# Antibody mutations against a Burkholderiales DUF4224 protein

The antibody Fv covered a surface of the DUF4224 domain-containing protein from Burkholderiales that ran from a helix, through a loop, into the start of another helix, and took in a neighbouring turn between strands. All structures and binding outcomes described here were predicted by computation, and none came from an experiment.

Target sequence: MTDLALSDIEIHEITGYARPTKQMEVLKSLGIPARRRPDNSVLVLRMHMVHPATVAPTDEPKLKPIRK

Starting Fv sequences: VH: QVELVQSGAEVKKPGESLKISCKGSGYDLRRLFIGWVRQAPGKGLEWMGEINVDGGLTEYSPSFQGQVTISADKSISTAYLQWSSLKASDTAMYYCARVDITSYAFDYWGQGTLVTVSS VL: DIALTQPASVSGSPGQSITISCTGTSSNIGGTYSVSWYQQHPGKAPKLMIYEVSKRPSGVSNRFSGSKSGNTASLTISGLQAEDEADYYCSSSTTTGSGEVFGGGTKLTVL

Computed backbone of the complex, before any changes:
């Protein structure tokens, strides 16, 4: 059965850090929704890995009109 | 069997540079986070910082940020702790230890490297 | 700064139980289960005795136990033996800063 949340190893591989504070900073910069659990561990749901929530607020490309 | 072997004791003068090493074996490189812990003579343990040996990313205690450089060479599973200019107050035992990525505990420790800095 | 407070020393007789306290804040012990205890004999590297508040690594005697309540963690050693005489350090991850913070250490004397 596939787990709803990423494992500690998966979060380490994505972020490169062992500890939650830096992990949260990296996940935020990648636009991946993440939360601190009450035990201070990092929670990332697999469903959120499919649709990262954030693009930088600038310069998002628009579809270009088809020419001729 | 996880094992951390540190470089030998050092006797230095103030102002000299130094780089000490911590070589790991017996573990998955993806789980190799090495922390550095200082123990001044007769004093307690202080966390200095840590490094992801595989990825190279570092984290420093605020007390040691800018005072030392932590680095690694993943091809030989080795972490380093480096000073550009030693002070007498740097005299201490320096341990490396593996950081467990789940518990954040230091589950395996090197034997320690004694650094003595005196005029 | 030292963030975690331990008594400087504790003592007990062989066969007794003793408890070493470790008090922090809501930003460390009070806010995480990443609380550990280390034993250090003179001239030796520290050894992990307890992790995640109350768990023992393989090879650590069940005479060692850990707990926490609020901002205070406790290490209890039952059936005290001469070999338990050592310095003991608690540690905790922080919730607001970087890395790990240690207690100041407790010297255990077995009389």
């Amino acid at each position: 059965m596939t787990d709803l949340a990423l494992s500690d190893i998966e979060i380490h591989e994505i972020t490169g850090y062992a500890r939650p504070t830096k992990q949260m900073e990296v996940l935020k910069s990648l636009g991946i929704p993440a939360r601190r659990r009450p035990d201070n561990s990092v929670l990332v749901l697999r469903m959120h890995m499919v649709h990262p929530a954030t693009v930088a607020p600038t310069d998002e490309p628009k579809l270009k009109p088809i020419r001729k | 069997q996880v094992e951390l072997v540190q470089s030998g004791a050092e006797v230095k003068k103030p102002g000299e540079s130094l780089k000490i090493s911590c070589k790991g074996s017996g573990y998955d490189l993806r789980r190799l986070f090495i922390g550095w812990v200082r123990q001044a003579p007769g004093k307690g343990l202080e966390w200095m910082g840590e490094i992801n040996v595989d990825g190279g990313l570092t984290e420093y205690s605020p007390s040691f940020q800018g005072q030392v450089t932590i680095s690694a060479d993943k091809s030989i599973s080795t972490a380093y702790l480096q000073w550009s200019s030693l002070k007498a107050s740097d005299t201490a035992m320096y341990y490396c230890a593996r950081v467990d990525i789940t518990s954040y505990a230091f589950d395996y420790w090197g034997q320690g490297t004694l650094v003595t800095v005196s005029s | 700064d030292i963030a975690l407070t331990q008594p400087a020393s504790v003592s007990g007789s062989p066969g007794q139980s003793i408890t070493i306290s470790c008090t922090g804040t809501s930003s460390n012990i009070g806010g995480t289960y990443s609380v550990s205890w280390y034993q250090q004999h003179p001239g030796k590297a520290p050894k992990l005795m307890i992790y995640e508040v109350s768990k023992r690594p393989s090879g650590v005697s069940n005479r060692f136990s850990g707990s926490k309540s609020g901002n205070t963690a406790s290490l209890t050693i039952s059936g005290l033996q001469a070999e338990d005489e050592a310095d003991y350090y608690c540690s905790s991850s922080t919730t607001t800063g970087s890395g790990e913070v240690f207690g100041g250490g407790t010297k255990l004397t077995v009389l």

Residues are numbered sequentially along each chain, not by an antibody scheme. On the target, the first helix presented Asp8, Ile9, His12 and Glu13, the loop ran from Gly16 to Arg19, and Pro20 to Lys22 began the next helix. Arg36 to Ser41 formed the turn and its flanking strands. Each design was built on and compared with the reference, meaning the best design up to that point, initially the starting Fv.

## Design 1: light-chain Thr95 to Tyr and Gly99 to Glu

Mutating light-chain Thr95 to Tyr and Gly99 to Glu gave a poorer predicted binder. In CDR-L3 of the reference, Thr95 made a backbone hydrogen bond to target Arg36 and rested against Asn40, while Gly99 only grazed target Arg19. The variant could not be placed reliably on the target. The larger side chains may have crowded the loop, but neither could be blamed individually.

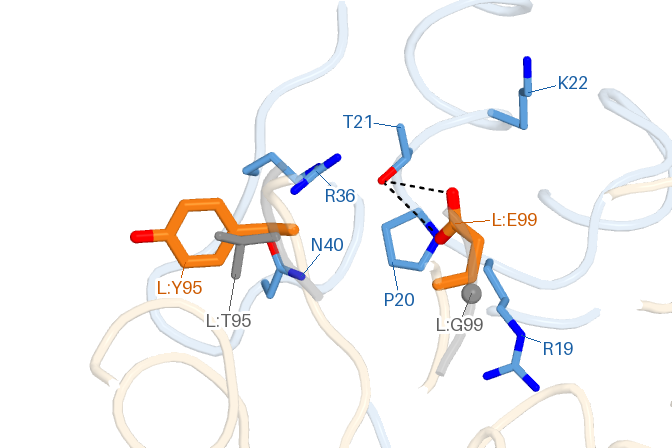
Light-chain Thr95 to Tyr and Gly99 to Glu near target Arg19, Thr21, Arg36 and Asn40, with old side chains gray, new ones orange and target residues blue. Throughout, dashed lines are the polar contacts of just the one model drawn; some don't hold up in repeat predictions, and the text doesn't count them.

## Design 2: heavy-chain Arg30 to Phe and Leu57 to Phe

With heavy-chain Arg30 to Phe and Leu57 to Phe, the Fv was a poorer predicted binder. Arg30 in CDR-H1 had formed a salt bridge with target Glu13, and Leu57 in CDR-H2 had lain against target Gly16 and Tyr17. Phenylalanine cannot supply that charge pairing, a plausible cost, although the new binding geometry was too uncertain to confirm it.

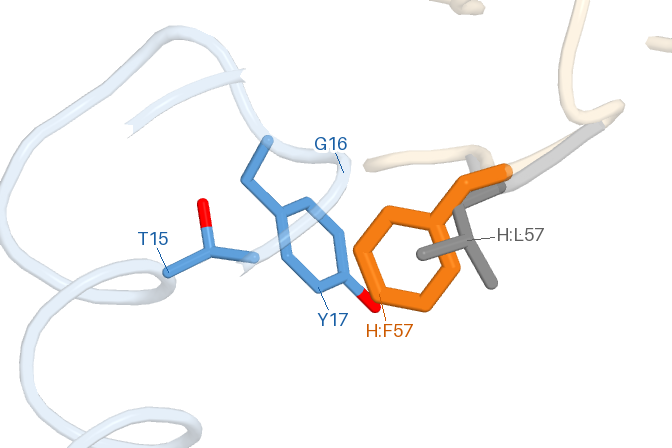
Heavy-chain Leu57 to Phe, laid onto the reference pose, beside target Thr15, Gly16 and Tyr17.

## Design 3: heavy-chain Leu57 to Tyr

Heavy-chain Leu57 to Tyr produced a comparable predicted binder and was not retained. Tyrosine covered target Gly16 and Tyr17 as leucine had, while a hydrogen bond from light-chain Ser93 to target Arg19 disappeared. The site's tolerance of an aromatic ring suggested that the Arg30 mutation was the likelier problem in design 2.

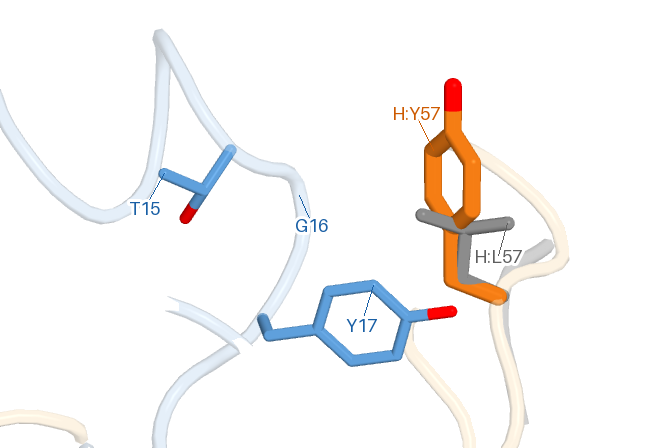
Heavy-chain Leu57 to Tyr beside target Thr15, Gly16 and Tyr17.

## Design 4: heavy-chain Glu50 to Trp and light-chain Thr95 to Tyr

Combining heavy-chain Glu50 to Trp with light-chain Thr95 to Tyr made a poorer predicted binder. Glu50 had pressed against target Arg19 in a salt bridge, which a bulky, neutral tryptophan cannot form. No dependable model of the complex emerged. Since the mutation of Thr95, beside target Arg36 and Asn40, also appeared in design 1, either change could have been responsible.

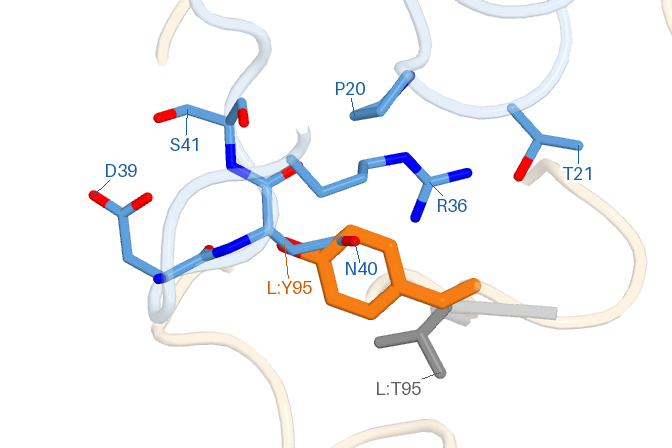
Light-chain Thr95 to Tyr, laid onto the reference pose, near target Thr21, Arg36, Asp39 and Asn40.

## Design 5: heavy-chain Phe33 to Arg

The single mutation of heavy-chain Phe33 to Arg yielded a poorer predicted binder. The CDR-H1 ring had sat against target His12, Gly16, Tyr17 and Ala18, whereas the variant had no well-defined placement. This largely uncharged patch probably offered too little to repay the cost of burying a long, charged side chain.

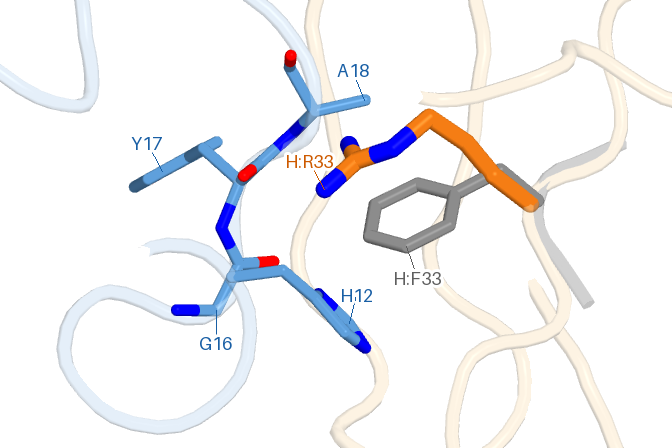
Heavy-chain Phe33 to Arg, laid onto the reference pose, with target His12, Gly16, Tyr17 and Ala18.

## Design 6: light-chain Gly97 to Leu

Light-chain Gly97 to Leu left the Fv neither a better nor a poorer predicted binder, and the reference stood. Glycine's backbone hydrogen bond to target Thr21 gave way to a glancing contact from leucine. Neighbouring light-chain Ser98 settled against Thr21, which may have offset the loss.

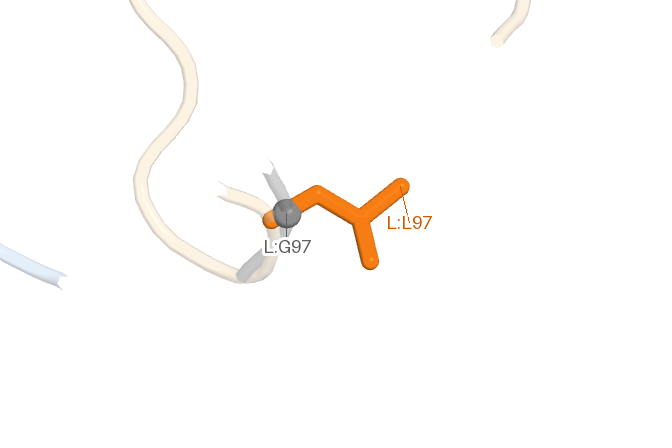
Light-chain Gly97 to Leu, with no target residue near enough to be drawn.

## Design 7: heavy-chain Gly55 to Arg

Heavy-chain Gly55 to Arg made a better predicted binder, which became the reference. Glycine at this CDR-H2 position had no consistent contact with the target. Arginine reached across to donate a hydrogen bond to the backbone of target Glu13 and lay against Gly16. Carbonyls near the end of a helix often lack partners within it, which probably made this a good site for a long, positive donor.

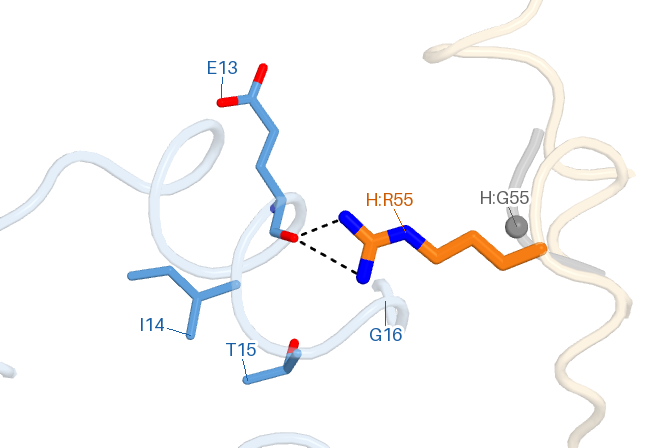
Heavy-chain Gly55 to Arg with target Glu13, Ile14, Thr15 and Gly16.

## Design 8: light-chain Tyr33 to Arg and Ser93 to Asp

Light-chain Tyr33 to Arg together with Ser93 to Asp gave a better predicted binder, and both mutations were carried forward. Tyr33 in CDR-L1 had simply leaned on target Asp39. Arginine kept that contact, formed salt bridges with target Asp8 and Asp39, and added a backbone-to-backbone hydrogen bond with Asp39.

In CDR-L3, Asp93 formed a salt bridge with target Arg19, which serine had only brushed. Both mutations thus matched nearby target charges, apparently outweighing a lost hydrogen bond from heavy-chain Tyr104 to the backbone of target Ala18. Their separate contributions were not resolved.

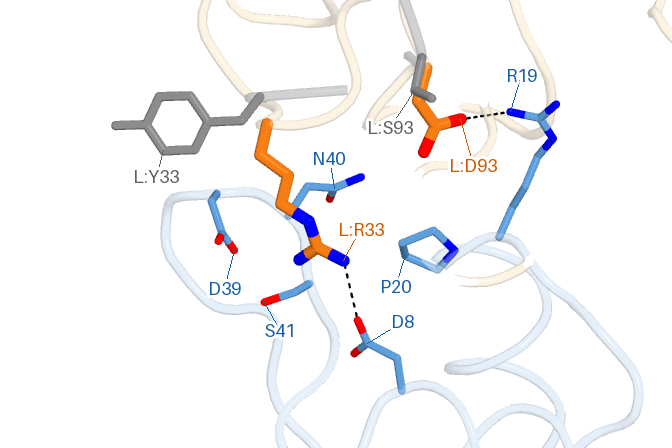
Light-chain Tyr33 to Arg and Ser93 to Asp with target Asp8, Arg19, Asp39 and Asn40.

## Design 9: heavy-chain Thr102 to Ile and light-chain Arg33 to Glu

The design carrying heavy-chain Thr102 to Ile and light-chain Arg33 to Glu was a far poorer predicted binder. Glutamate still lay against target Asp39, but the salt bridges and backbone hydrogen bond were gone, and its negative charge was probably repelled by that acidic site. In CDR-H3, Thr102 had skimmed target Asp8 and Ile9, and isoleucine skimmed only Asp8. Heavy-chain Glu59 also lost its packing against target Tyr17.

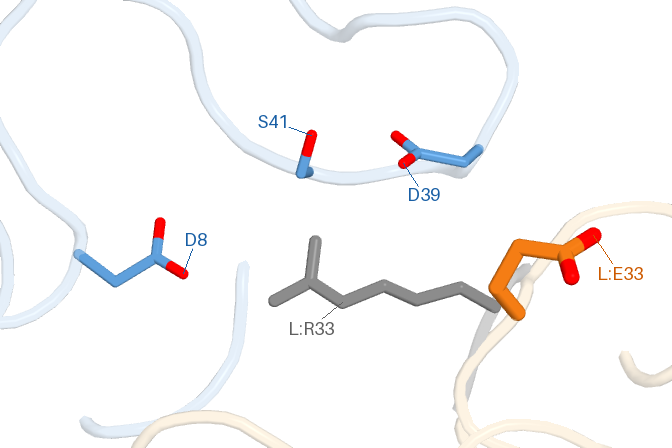
Light-chain Arg33 to Glu with target Asp8, Asp39 and Ser41.

## Design 10: light-chain Arg33 to Tyr and Gly97 to Lys

Light-chain Arg33 to Tyr, paired with Gly97 to Lys, resulted in a poorer predicted binder. Tyrosine retained only the packing against target Asp39, and Lys97 lacked glycine's backbone hydrogen bond to target Thr21. Light-chain Thr94 and Thr95 formed backbone hydrogen bonds to Thr21 instead, and light-chain Thr32 replaced Thr95 against target Asn40. Because position 97 had tolerated leucine, the missing salt bridges seemed the likelier cause, though a cost from lysine remained possible.

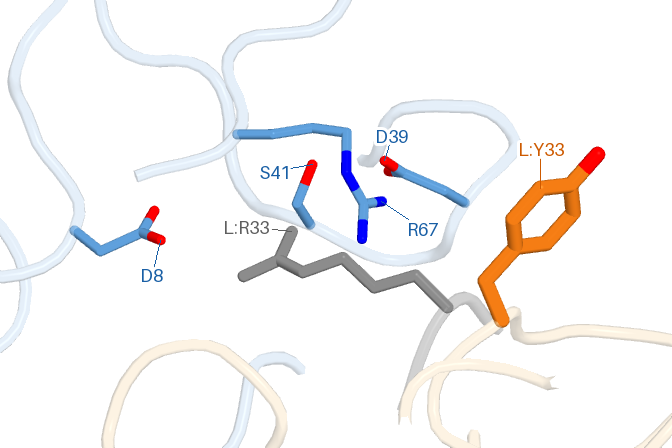
Light-chain Arg33 to Tyr with target Asp8, Asp39, Ser41 and Arg67.

## Design 11: light-chain Arg33 to Tyr and Glu100 to Tyr

Mutating light-chain Arg33 to Tyr and Glu100 to Tyr made the Fv a poorer predicted binder. Tyr33 lay against target Pro38 and Asn40, without arginine's links to the aspartates. Tyr100 found no lasting contact, and target Arg19 lost its salt bridges to both light-chain Glu100 and heavy-chain Glu50.

Elsewhere, heavy-chain Arg30 paired with target Glu13, and hydrogen bonds formed from the heavy-chain Ile101 backbone to target His12 and from light-chain Thr32 to target Asn40. These gains apparently did not make up for the lost charge pairs.

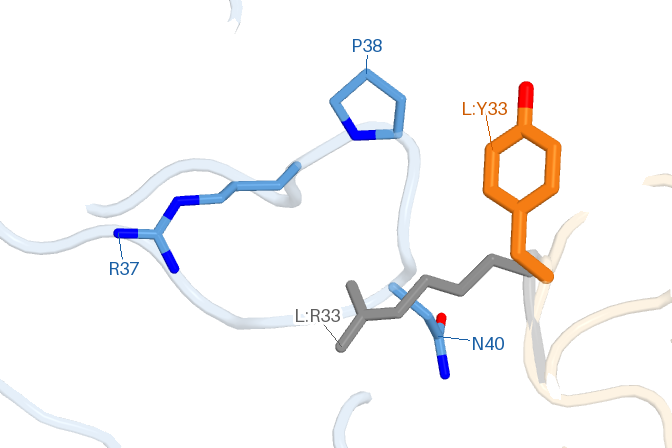
Light-chain Arg33 to Tyr near target Arg37, Pro38 and Asn40, with the reference laid onto the new pose.

## Design 12: light-chain Arg33 to Glu

On its own, light-chain Arg33 to Glu gave a poorer predicted binder. The salt bridges to target Asp8 and Asp39 and the backbone hydrogen bond vanished, leaving a faint contact with Asp39. This isolated the position and supported a preference for positive over negative charge there. The drop was smaller than in design 9, implying that heavy-chain Thr102 to Ile had added a cost that its sparse contacts did not explain.

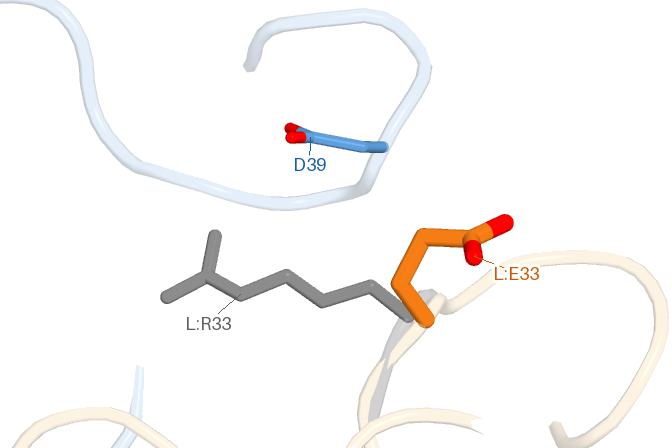
Light-chain Arg33 to Glu near target Asp39, with the reference laid onto the new pose.

## Design 13: heavy-chain Arg30 to His and Arg31 to Glu

Heavy-chain Arg30 to His and Arg31 to Glu together produced a much poorer predicted binder. In the reference, Arg30 made a backbone hydrogen bond to target His12, and Arg31 rested on target Ile9. The variant's position on the target was uncertain. Turning this stretch of CDR-H1 from positive to negative probably suited it poorly to the helix bearing target Glu13.

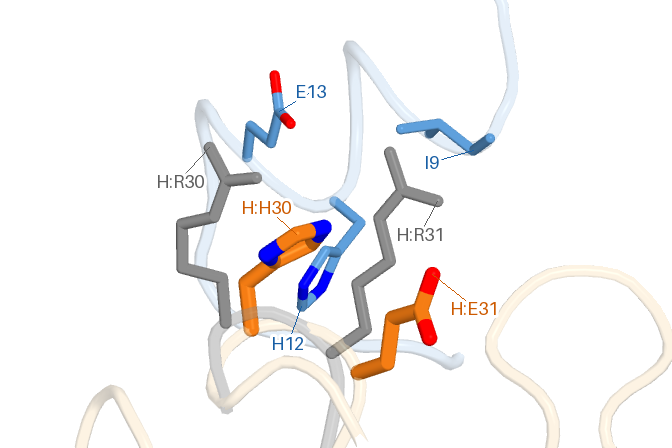
Heavy-chain Arg30 to His and Arg31 to Glu, laid onto the reference pose, with target Ile9, His12 and Glu13.

## Design 14: heavy-chain Phe33 to Thr and light-chain Gly31 to Asn

With heavy-chain Phe33 to Thr and light-chain Gly31 to Asn, the design was a better predicted binder and became the reference. Threonine only grazed target His12 and Ala18, where the ring had covered these and Tyr17. Asn31, like glycine, stayed at the fringe of target Pro38, Asp39 and Asn40.

These local contacts did not explain the gain. Elsewhere, light-chain Asp93 and the Thr94 backbone acquired hydrogen bonds to target Asn40, while heavy-chain Arg30 lost its bond to target His12. The Fv may have settled differently on the surface, but neither mutation could be credited alone.

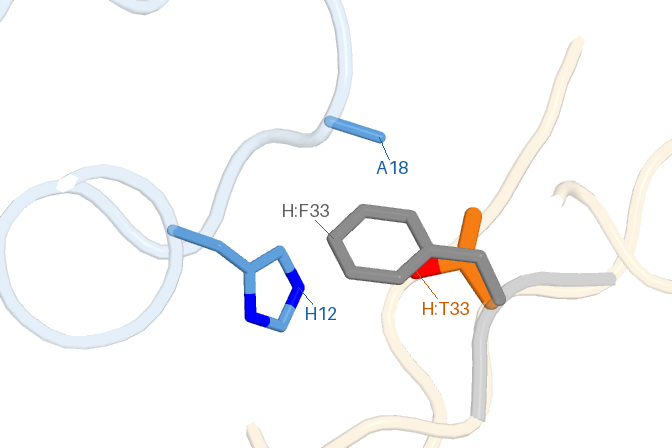
Heavy-chain Phe33 to Thr near target His12 and Ala18, with the preceding reference laid onto the new pose.

## Design 15: light-chain Arg56 to Ile

Light-chain Arg56 to Ile gave an essentially equivalent predicted binder and was not kept. Neither residue at this CDR-L2 position engaged the target consistently, which probably explained why removing the charge mattered so little.

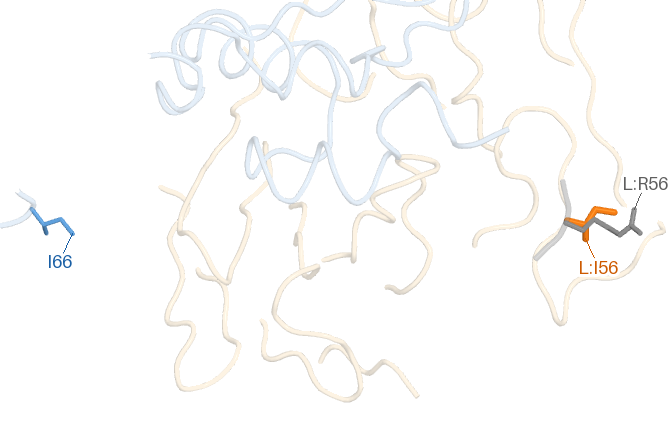
Light-chain Arg56 to Ile with target Ile66.

## Design 16: heavy-chain Val99 to Asp and light-chain Ser98 to Asp

Introducing heavy-chain Val99 to Asp and light-chain Ser98 to Asp made a far poorer predicted binder. Val99 had been in slight contact with target Ala18 and Arg19. Aspartate formed a salt bridge with Arg19, but heavy-chain Glu50 lost its own bridge and packing there. Light-chain Asp98 lost serine's marginal contact with target Lys22.

Heavy-chain Thr102 replaced Arg31 against target Ile9, and target Arg19 gained a backbone hydrogen bond from heavy-chain Tyr104 and packing from light-chain Glu100. One possible reason for the decline was that another carboxylate near Arg19 competed with the acids already present while being costly to bury.

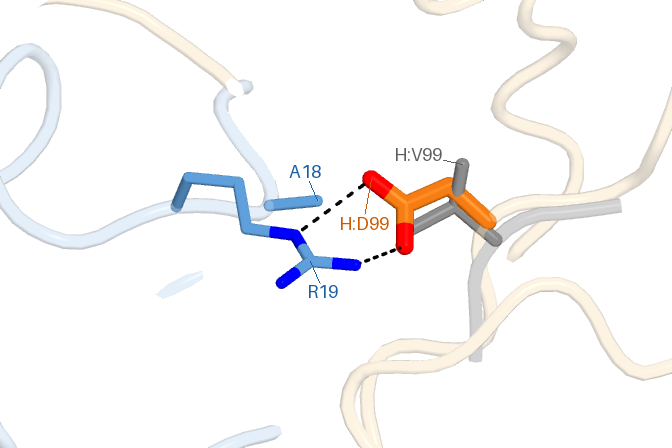
Heavy-chain Val99 to Asp with target Ala18 and Arg19.

## Design 17: heavy-chain Asn52 to Thr and Ser103 to Thr

Heavy-chain Asn52 to Thr with Ser103 to Thr yielded a poorer predicted binder. Thr52 preserved the hydrogen bond to the backbone of target Gly16, and position 103 had no stable target contact before or after. The contacts left this result unexplained.

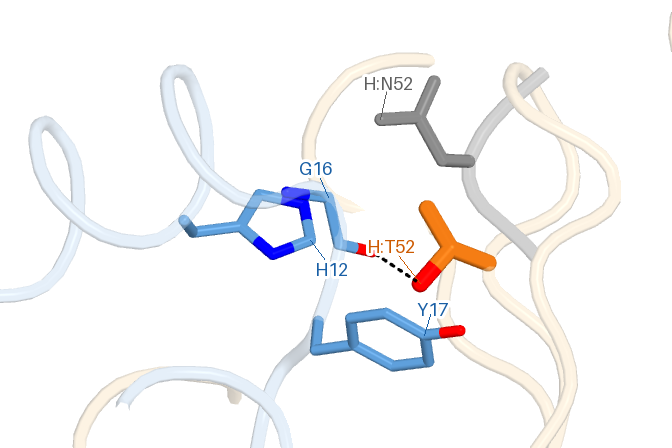
Heavy-chain Asn52 to Thr with target His12, Gly16 and Tyr17.

## The resulting Fv

Design 14 was the best overall and a far better predicted binder than the starting Fv, with an interface modelled at moderate confidence. It carried heavy-chain Phe33 to Thr and Gly55 to Arg, and light-chain Gly31 to Asn, Tyr33 to Arg and Ser93 to Asp.

Final Fv sequences: VH: QVELVQSGAEVKKPGESLKISCKGSGYDLRRLTIGWVRQAPGKGLEWMGEINVDRGLTEYSPSFQGQVTISADKSISTAYLQWSSLKASDTAMYYCARVDITSYAFDYWGQGTLVTVSS VL: DIALTQPASVSGSPGQSITISCTGTSSNIGNTRSVSWYQQHPGKAPKLMIYEVSKRPSGVSNRFSGSKSGNTASLTISGLQAEDEADYYCSSDTTTGSGEVFGGGTKLTVL

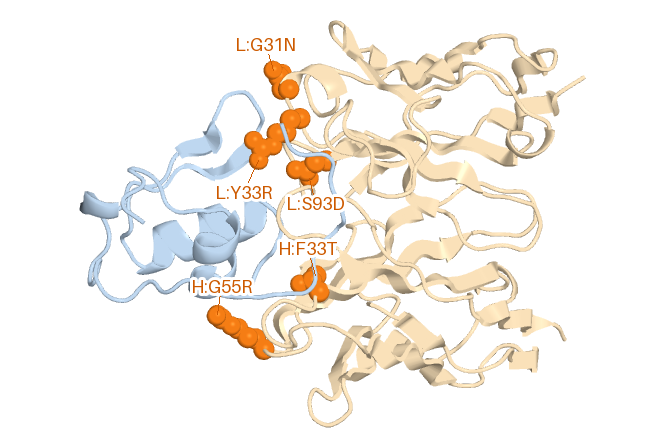
The whole final complex, with the target pale blue, the binder pale orange and side chains that differ from the start as orange spheres.

## What this target wants from a binder

The predictions favored long, positive side chains at heavy-chain 55, reaching the backbone of target Glu13, and at light-chain 33, bridging target Asp8 and Asp39. Heavy-chain Arg31 likewise met target Ile9 and Glu13. Target Arg19 was best served by the acidic heavy-chain Glu50 and light-chain Glu100.

Around these charges, the favored interface used nonpolar or aromatic packing: heavy-chain Ile101 and Tyr104 around target Ala18, and leucine or tyrosine at heavy-chain 57 over target Gly16 and Tyr17. Hydrogen bonds linked heavy-chain Asn52 to target Gly16, light-chain Asp93 to target Asn40, and the CDR-L3 backbone to target Thr21, Arg36 and Asn40. Heavy-chain 33 accepted a small, neutral threonine, at least alongside light-chain Asn31.

The predictions disfavored arginine at heavy-chain 33 and glutamate at light-chain 33. On the weaker evidence of paired mutations, they also argued against making CDR-H1 acidic, placing tyrosine at light-chain 95, replacing the glutamates around target Arg19 with aromatics, or crowding them with a further acid at heavy-chain 99.